Side-chain swaps in a minibinder against yeast CHA1

The target was the catabolic L-serine/threonine dehydratase (CHA1) of Saccharomyces cerevisiae.

Target sequence: SIVYNKTPLLRQFFPGKASAQFFLKYECLQPSGSFKSRGIGNLIMKSAIRIQKDGKRSPQVFASSGGNAGFAAATACQRLSLPCTVVVPTATKKRMVDKIRNTGAQVIVSGAYWKEADTFLKTNVMNKIDSQVIEPIYVHPFDNPDIWEGHSSMIDEIVQDLKSQHISVNKVKGIVCSVGGGGLYNGIIQGLERYGLADRIPIVGVETNGCHVFNTSLKIGQPVQFKKITSIATSLGTAVISNQTFEYARKYNTRSVVIEDKDVIETCLKYTHQFNMVIEPACGAALHLGYNTKILENALGSKLAADDIVIIIACGGSSNTIKDLEEALDSMRKKDTPVIEVADNFIFPEKNIVNLKSA

Starting binder sequence: MDPEVQKRIDEFRKRVEEVWKKAQELFDKGNTEEAMEILLDLYLEIMKFYEETGDSRFLDIALEVWERIMKLEEEAYEKSLEEWRKE

All structures and binding outcomes described here were predicted by computation, and none was measured.

The first candidate swapped M to F at position 70, in the binder's third helix. The starting design, which served as the initial baseline, had no reliable placement on the target, so the partners of M70 were unknown. With this swap, predicted engagement stayed just as poor. The binder still found no settled position, and the swap was dropped.

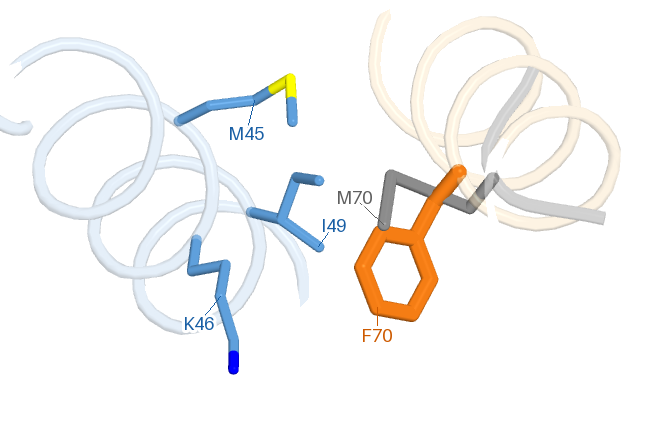
The M to F swap at binder position 70, with the old side chain in gray, the new one in orange, and target residues M45, K46 and I49 in blue. Only one of the repeated predictions is pictured each time, with dashes for its possible hydrogen bonds; only those that persist from model to model count as bonds in the text.

The next candidate combined L to F at position 40, in the second helix, with L to F at position 63, in the third. Neither leucine had contacts that could be trusted. With both swapped in, the binder was expected to bind as poorly as the baseline. Its placement remained uncertain, and neither swap was kept.

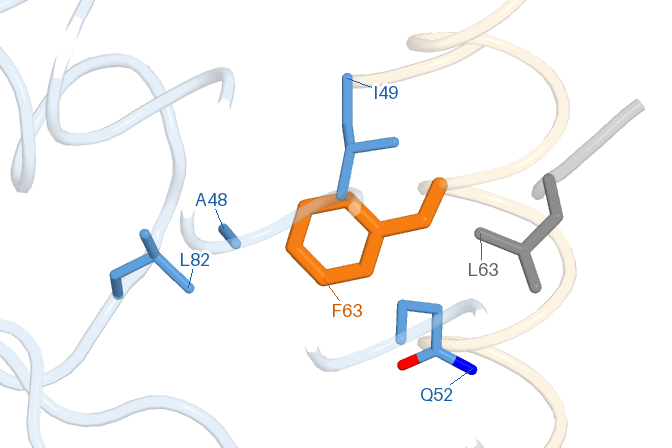
The L to F swap at binder position 63, with target residues A48, I49, Q52 and L82.

Three swaps then came together: Y to N at position 43 in the second helix, and S to W at position 80 and W to I at position 84 in the third. Again, the old residues had no dependable partners. The computed result was binding as weak as before. With no credible complex to interpret, this said little about any one position, and the baseline stood.

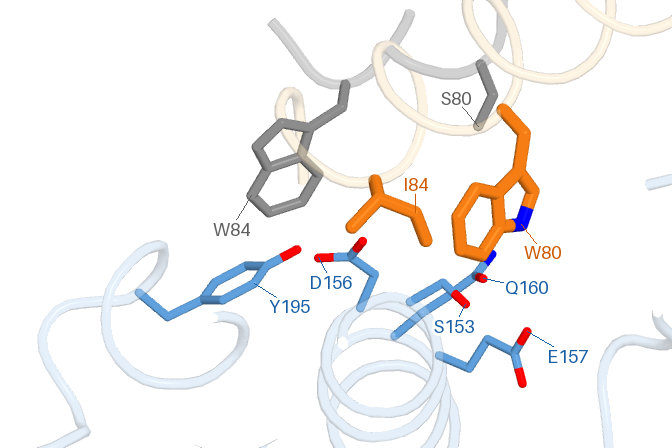
The S to W swap at binder position 80 and W to I at 84, with the old binder laid onto the new pose beside target residues S153, D156, E157, Q160 and Y195.

Next came W to L at position 66, in the third helix, where the tryptophan's contacts were likewise undefined. This variant was predicted to be far better able to bind the target. The binder now had a defined position, with L66 against the target's M45, I49 and L80. Leucine probably fitted this hydrophobic patch where the large, rigid indole ring had kept the helix from settling. The candidate became the baseline.

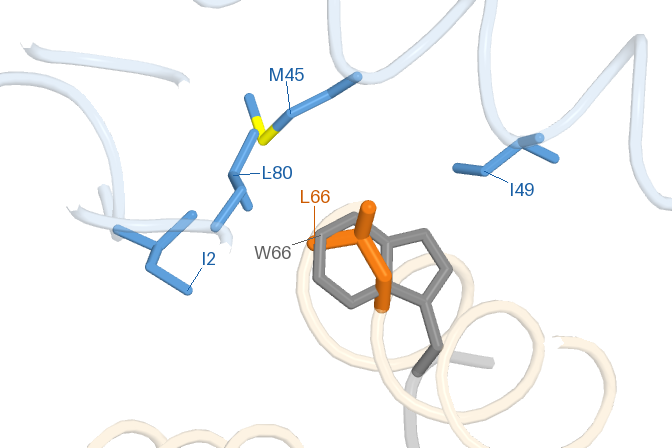
The W to L swap at binder position 66, with target residues I2, M45, I49 and L80.

The following candidate swapped W to L at position 84, near the end of the third helix, where tryptophan lay against the target's V159, Y195 and L197. On taking this swap, the binder was predicted to engage less well. L84 touched target V159, Q160, K163 and Y195 but did not reach L197. Other contacts came and went, including the loss of a salt bridge from binder E87 to target K163. This site seemed to need a broader surface than leucine offered, and W84 stayed.

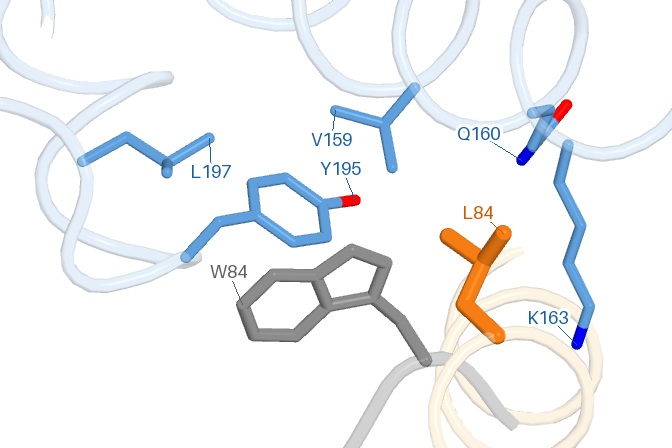
The W to L swap at binder position 84, with target residues V159, Q160, K163, Y195 and L197.

Another candidate made the swap D to R at position 60, early in the third helix, where aspartate only grazed the target's Q52. With arginine swapped in, the design came out a stronger binder in the prediction. R60 formed a hydrogen bond to the backbone of target G55, and binder L59 gained contact with target P59, although binder L66 lost target L80. Arginine is long and can donate a hydrogen bond to a backbone carbonyl, which a charged aspartate cannot, so it may have tied this end of the helix to the target's loop. The swap was carried forward.

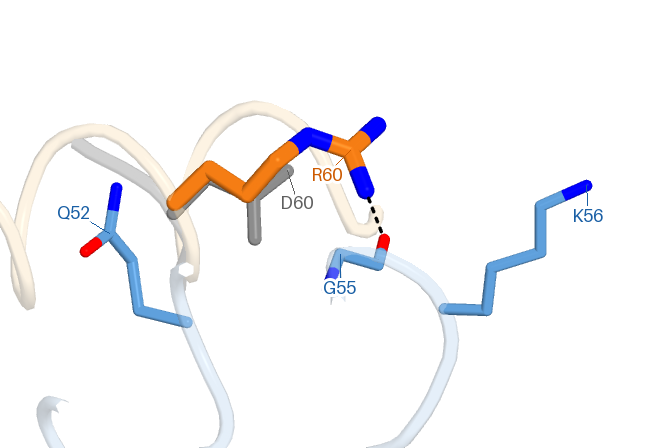
The D to R swap at binder position 60, with target residues Q52, G55 and K56.

Then came R to E at position 85, at the far end of the same helix, where arginine made only glancing contact with the target's R194. Computed binding was essentially unaltered. E85 found no lasting partner, and a hydrogen bond from binder E51 to target S81 disappeared. An opposite charge near the target's arginine might have been attractive, but this position apparently lay too far out to benefit. The baseline was unchanged.

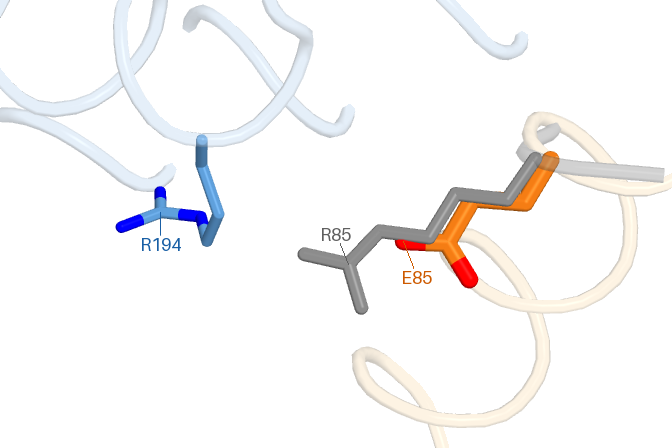
The R to E swap at binder position 85, with target residue R194.

The next candidate combined R to D at position 60, L to M at position 66 and M to L at position 70. In the baseline, R60 bonded to the backbone of target G55, L66 touched target M45 and I49, and M70 touched target M45, K46 and I49. The variant was predicted to be far less able to bind. D60 had no stable contact, M66 met target I2 and I49, and L70 kept only target M45. Binder L59 also lost target P59, while binder Y77 lost a hydrogen bond to target Y4 and gained contact with target R194. Undoing the helpful arginine probably contributed, and a flexible methionine at 66 may have shifted the helix, but the effects could not be separated. The candidate was discarded.

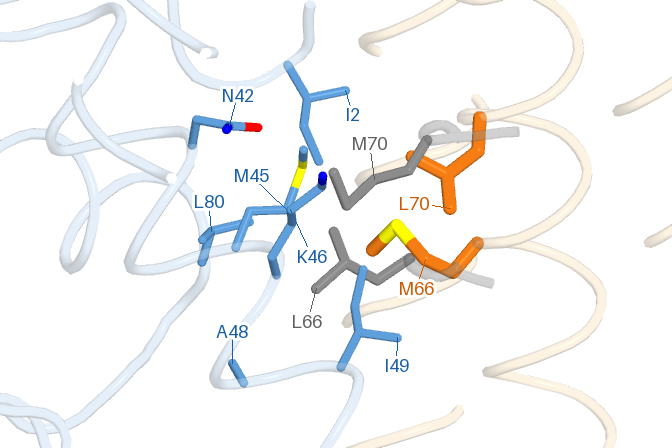
The L to M swap at binder position 66 and M to L at 70, with target residues including I2, M45, K46, I49 and L80.

A swap of E to F at position 67 followed, replacing a third-helix glutamate that rested against the target's I49. With phenylalanine there, engagement was expected to be impaired. F67 still touched target I49, and binder I69 gained target M45. Farther along, however, binder W84 lost target V169 and L197, along with its hydrogen bond to the backbone of target Y195. The bulky ring may have tilted the helix enough to loosen that distant anchor, a reason to inspect the whole interface after a local change. E67 was retained.

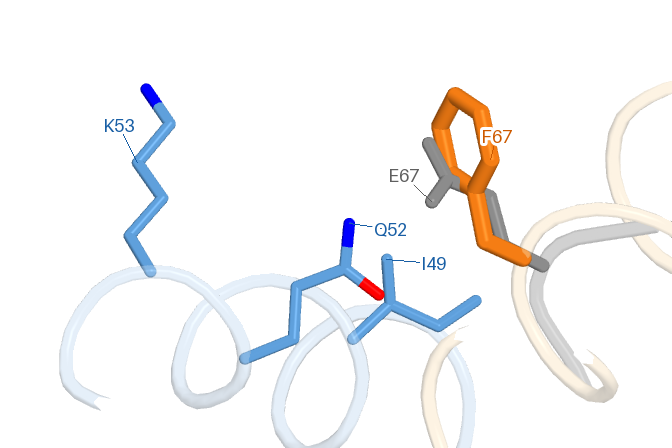
The E to F swap at binder position 67, with target residues I49, Q52 and K53.

The next swap was Y to R at position 77, in the third helix. The tyrosine hydrogen-bonded to the target's Y4 and lay against its S153 and D156. Swapping in arginine gave a stronger predicted binder. R77 lay along target D156 and formed a salt bridge with it, while also touching target R194, which brought like charges close together. Pairing with the aspartate plausibly outweighed both that repulsion and the lost hydrogen bond. This candidate became the baseline.

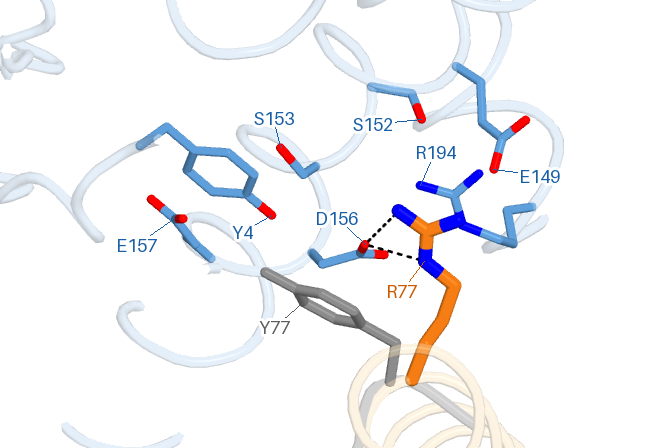
The Y to R swap at binder position 77, with target residues including Y4, S153, D156 and R194.

Another candidate swapped W to V at position 84. In this baseline, the tryptophan contacted target V159, V169, Y195 and L197 and hydrogen-bonded to the Y195 backbone. The computation gave weaker binding. V84 reached only target Y195, and binder E87 lost its salt bridge to target K163. New hydrogen bonds from binder E73 to the target's I2 backbone and from binder S80 to target Y195 did not make up the difference. Like leucine, valine probably covered too little of the site, and neither side chain could donate a hydrogen bond. W84 was kept.

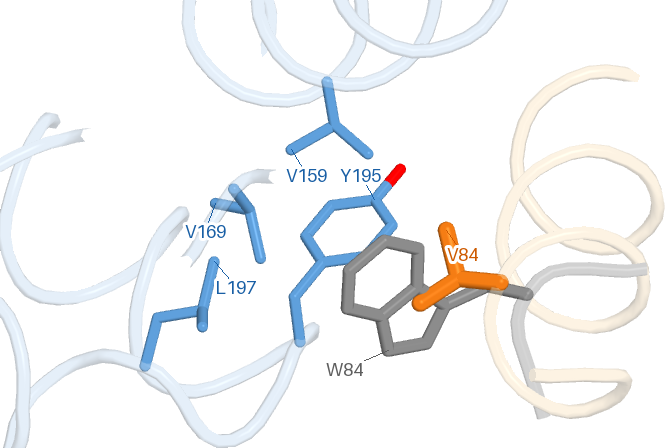
The W to V swap at binder position 84, with target residues V159, V169, Y195 and L197.

The swap L to F at position 40 was then tried alone, with the leucine now resting against the target's I2. This variant was expected to be about as able to bind as the baseline. F40 touched the same residue, so the larger ring seemed to add little. Contacts from binder E51 to target S81 and binder E87 to target K163 lapsed, as did the close packing of binder R77 against target D156, without evident cost. The swap was not adopted.

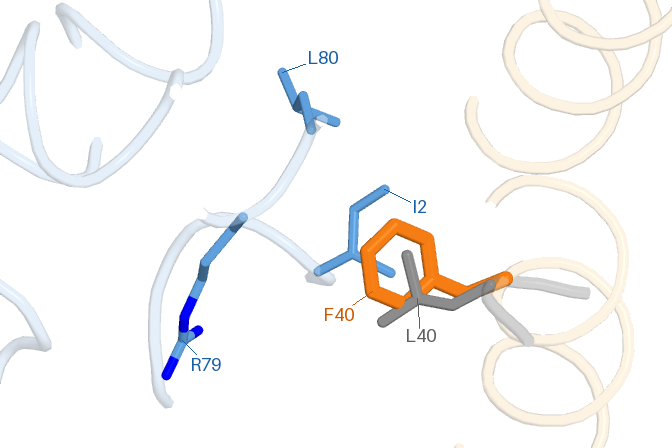
The L to F swap at binder position 40, with target residues I2, R79 and L80.

The swap R to E at position 85 returned on this newer baseline, in which R85 had no persistent target contact. With glutamate there, predicted engagement was roughly preserved. E85 again had no steady partner. Binder R60 gained contacts with target K56 and the R57 backbone, and binder E83 formed a salt bridge with target K163, yet these additions brought no clear gain. The baseline stayed as it was.

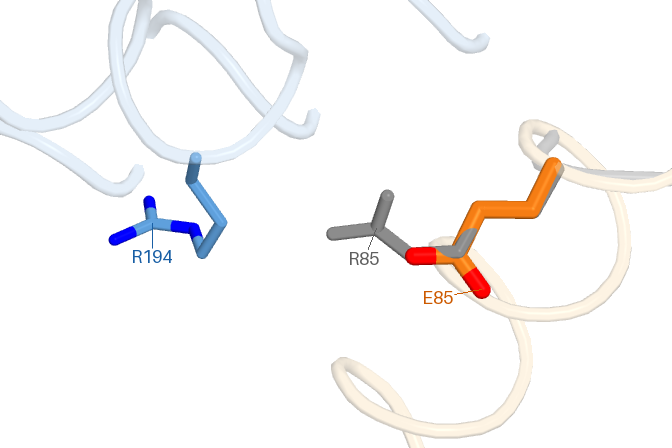
The R to E swap at binder position 85, shown beside target residue R194.

The next candidate paired L to F at position 40 with M to L at position 70. The old L40 touched target I2, and M70 lay against target M45, K46 and I49. With both swapped in, the design ended up a slightly stronger binder in the prediction and became the baseline. Both new residues kept the same partners, so the contacts did not explain the gain. Since F40 alone had been neutral, the small benefit probably came from L70 or from the pairing. It also suggested that L70 was not by itself responsible for the earlier large loss with D60 and M66.

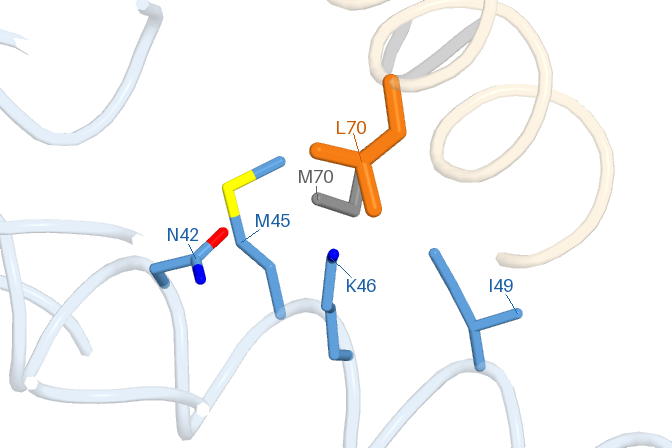
The M to L swap at binder position 70, with target residues N42, M45, K46 and I49.

That candidate was the best overall, with a confidently modelled interface and far better predicted binding than the start. It carried L to F at position 40, D to R at 60, W to L at 66, M to L at 70 and Y to R at 77.

Final binder sequence: MDPEVQKRIDEFRKRVEEVWKKAQELFDKGNTEEAMEILFDLYLEIMKFYEETGDSRFLRIALEVLERILKLEEEAREKSLEEWRKE

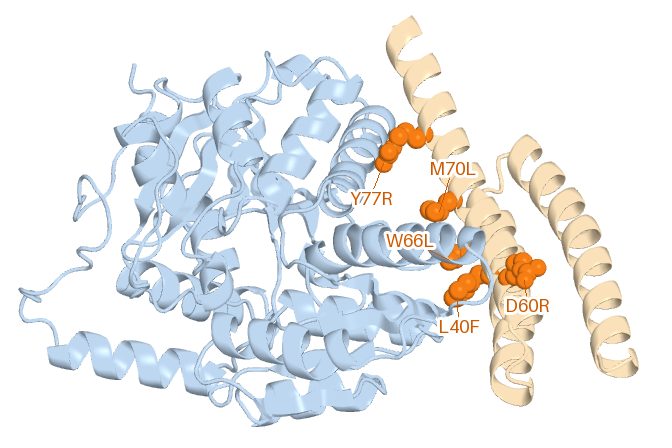
The whole final complex, with the target in pale blue, the binder in pale orange and the side chains that differ from the start as orange spheres.

Taken together, the predictions favored a binder whose third helix spanned two hydrophobic sites on the target. At the site around target M45 and I49, they favored leucine at binder position 66, the decisive swap, and leucine or methionine at 70. Binder L59 and L63 extended this surface, supported from the second helix by Y43, M47 and either leucine or phenylalanine at 40. At the site formed by target V159, V169, Y195 and L197, they favored tryptophan at binder position 84, which supplied both a broad ring and a hydrogen bond to the backbone.

Between those sites, the predictions favored arginine at binder position 77, paired with target D156. They also preferred arginine to aspartate at binder position 60, near the target's G55 loop, although its hydrogen bond was not among the final design's contacts. Reversing the charge at binder position 85 made little difference. The binder choices to avoid, as modelled, were tryptophan at 66, phenylalanine at 67, smaller aliphatic side chains at 84, and the combination of D60, M66 and L70.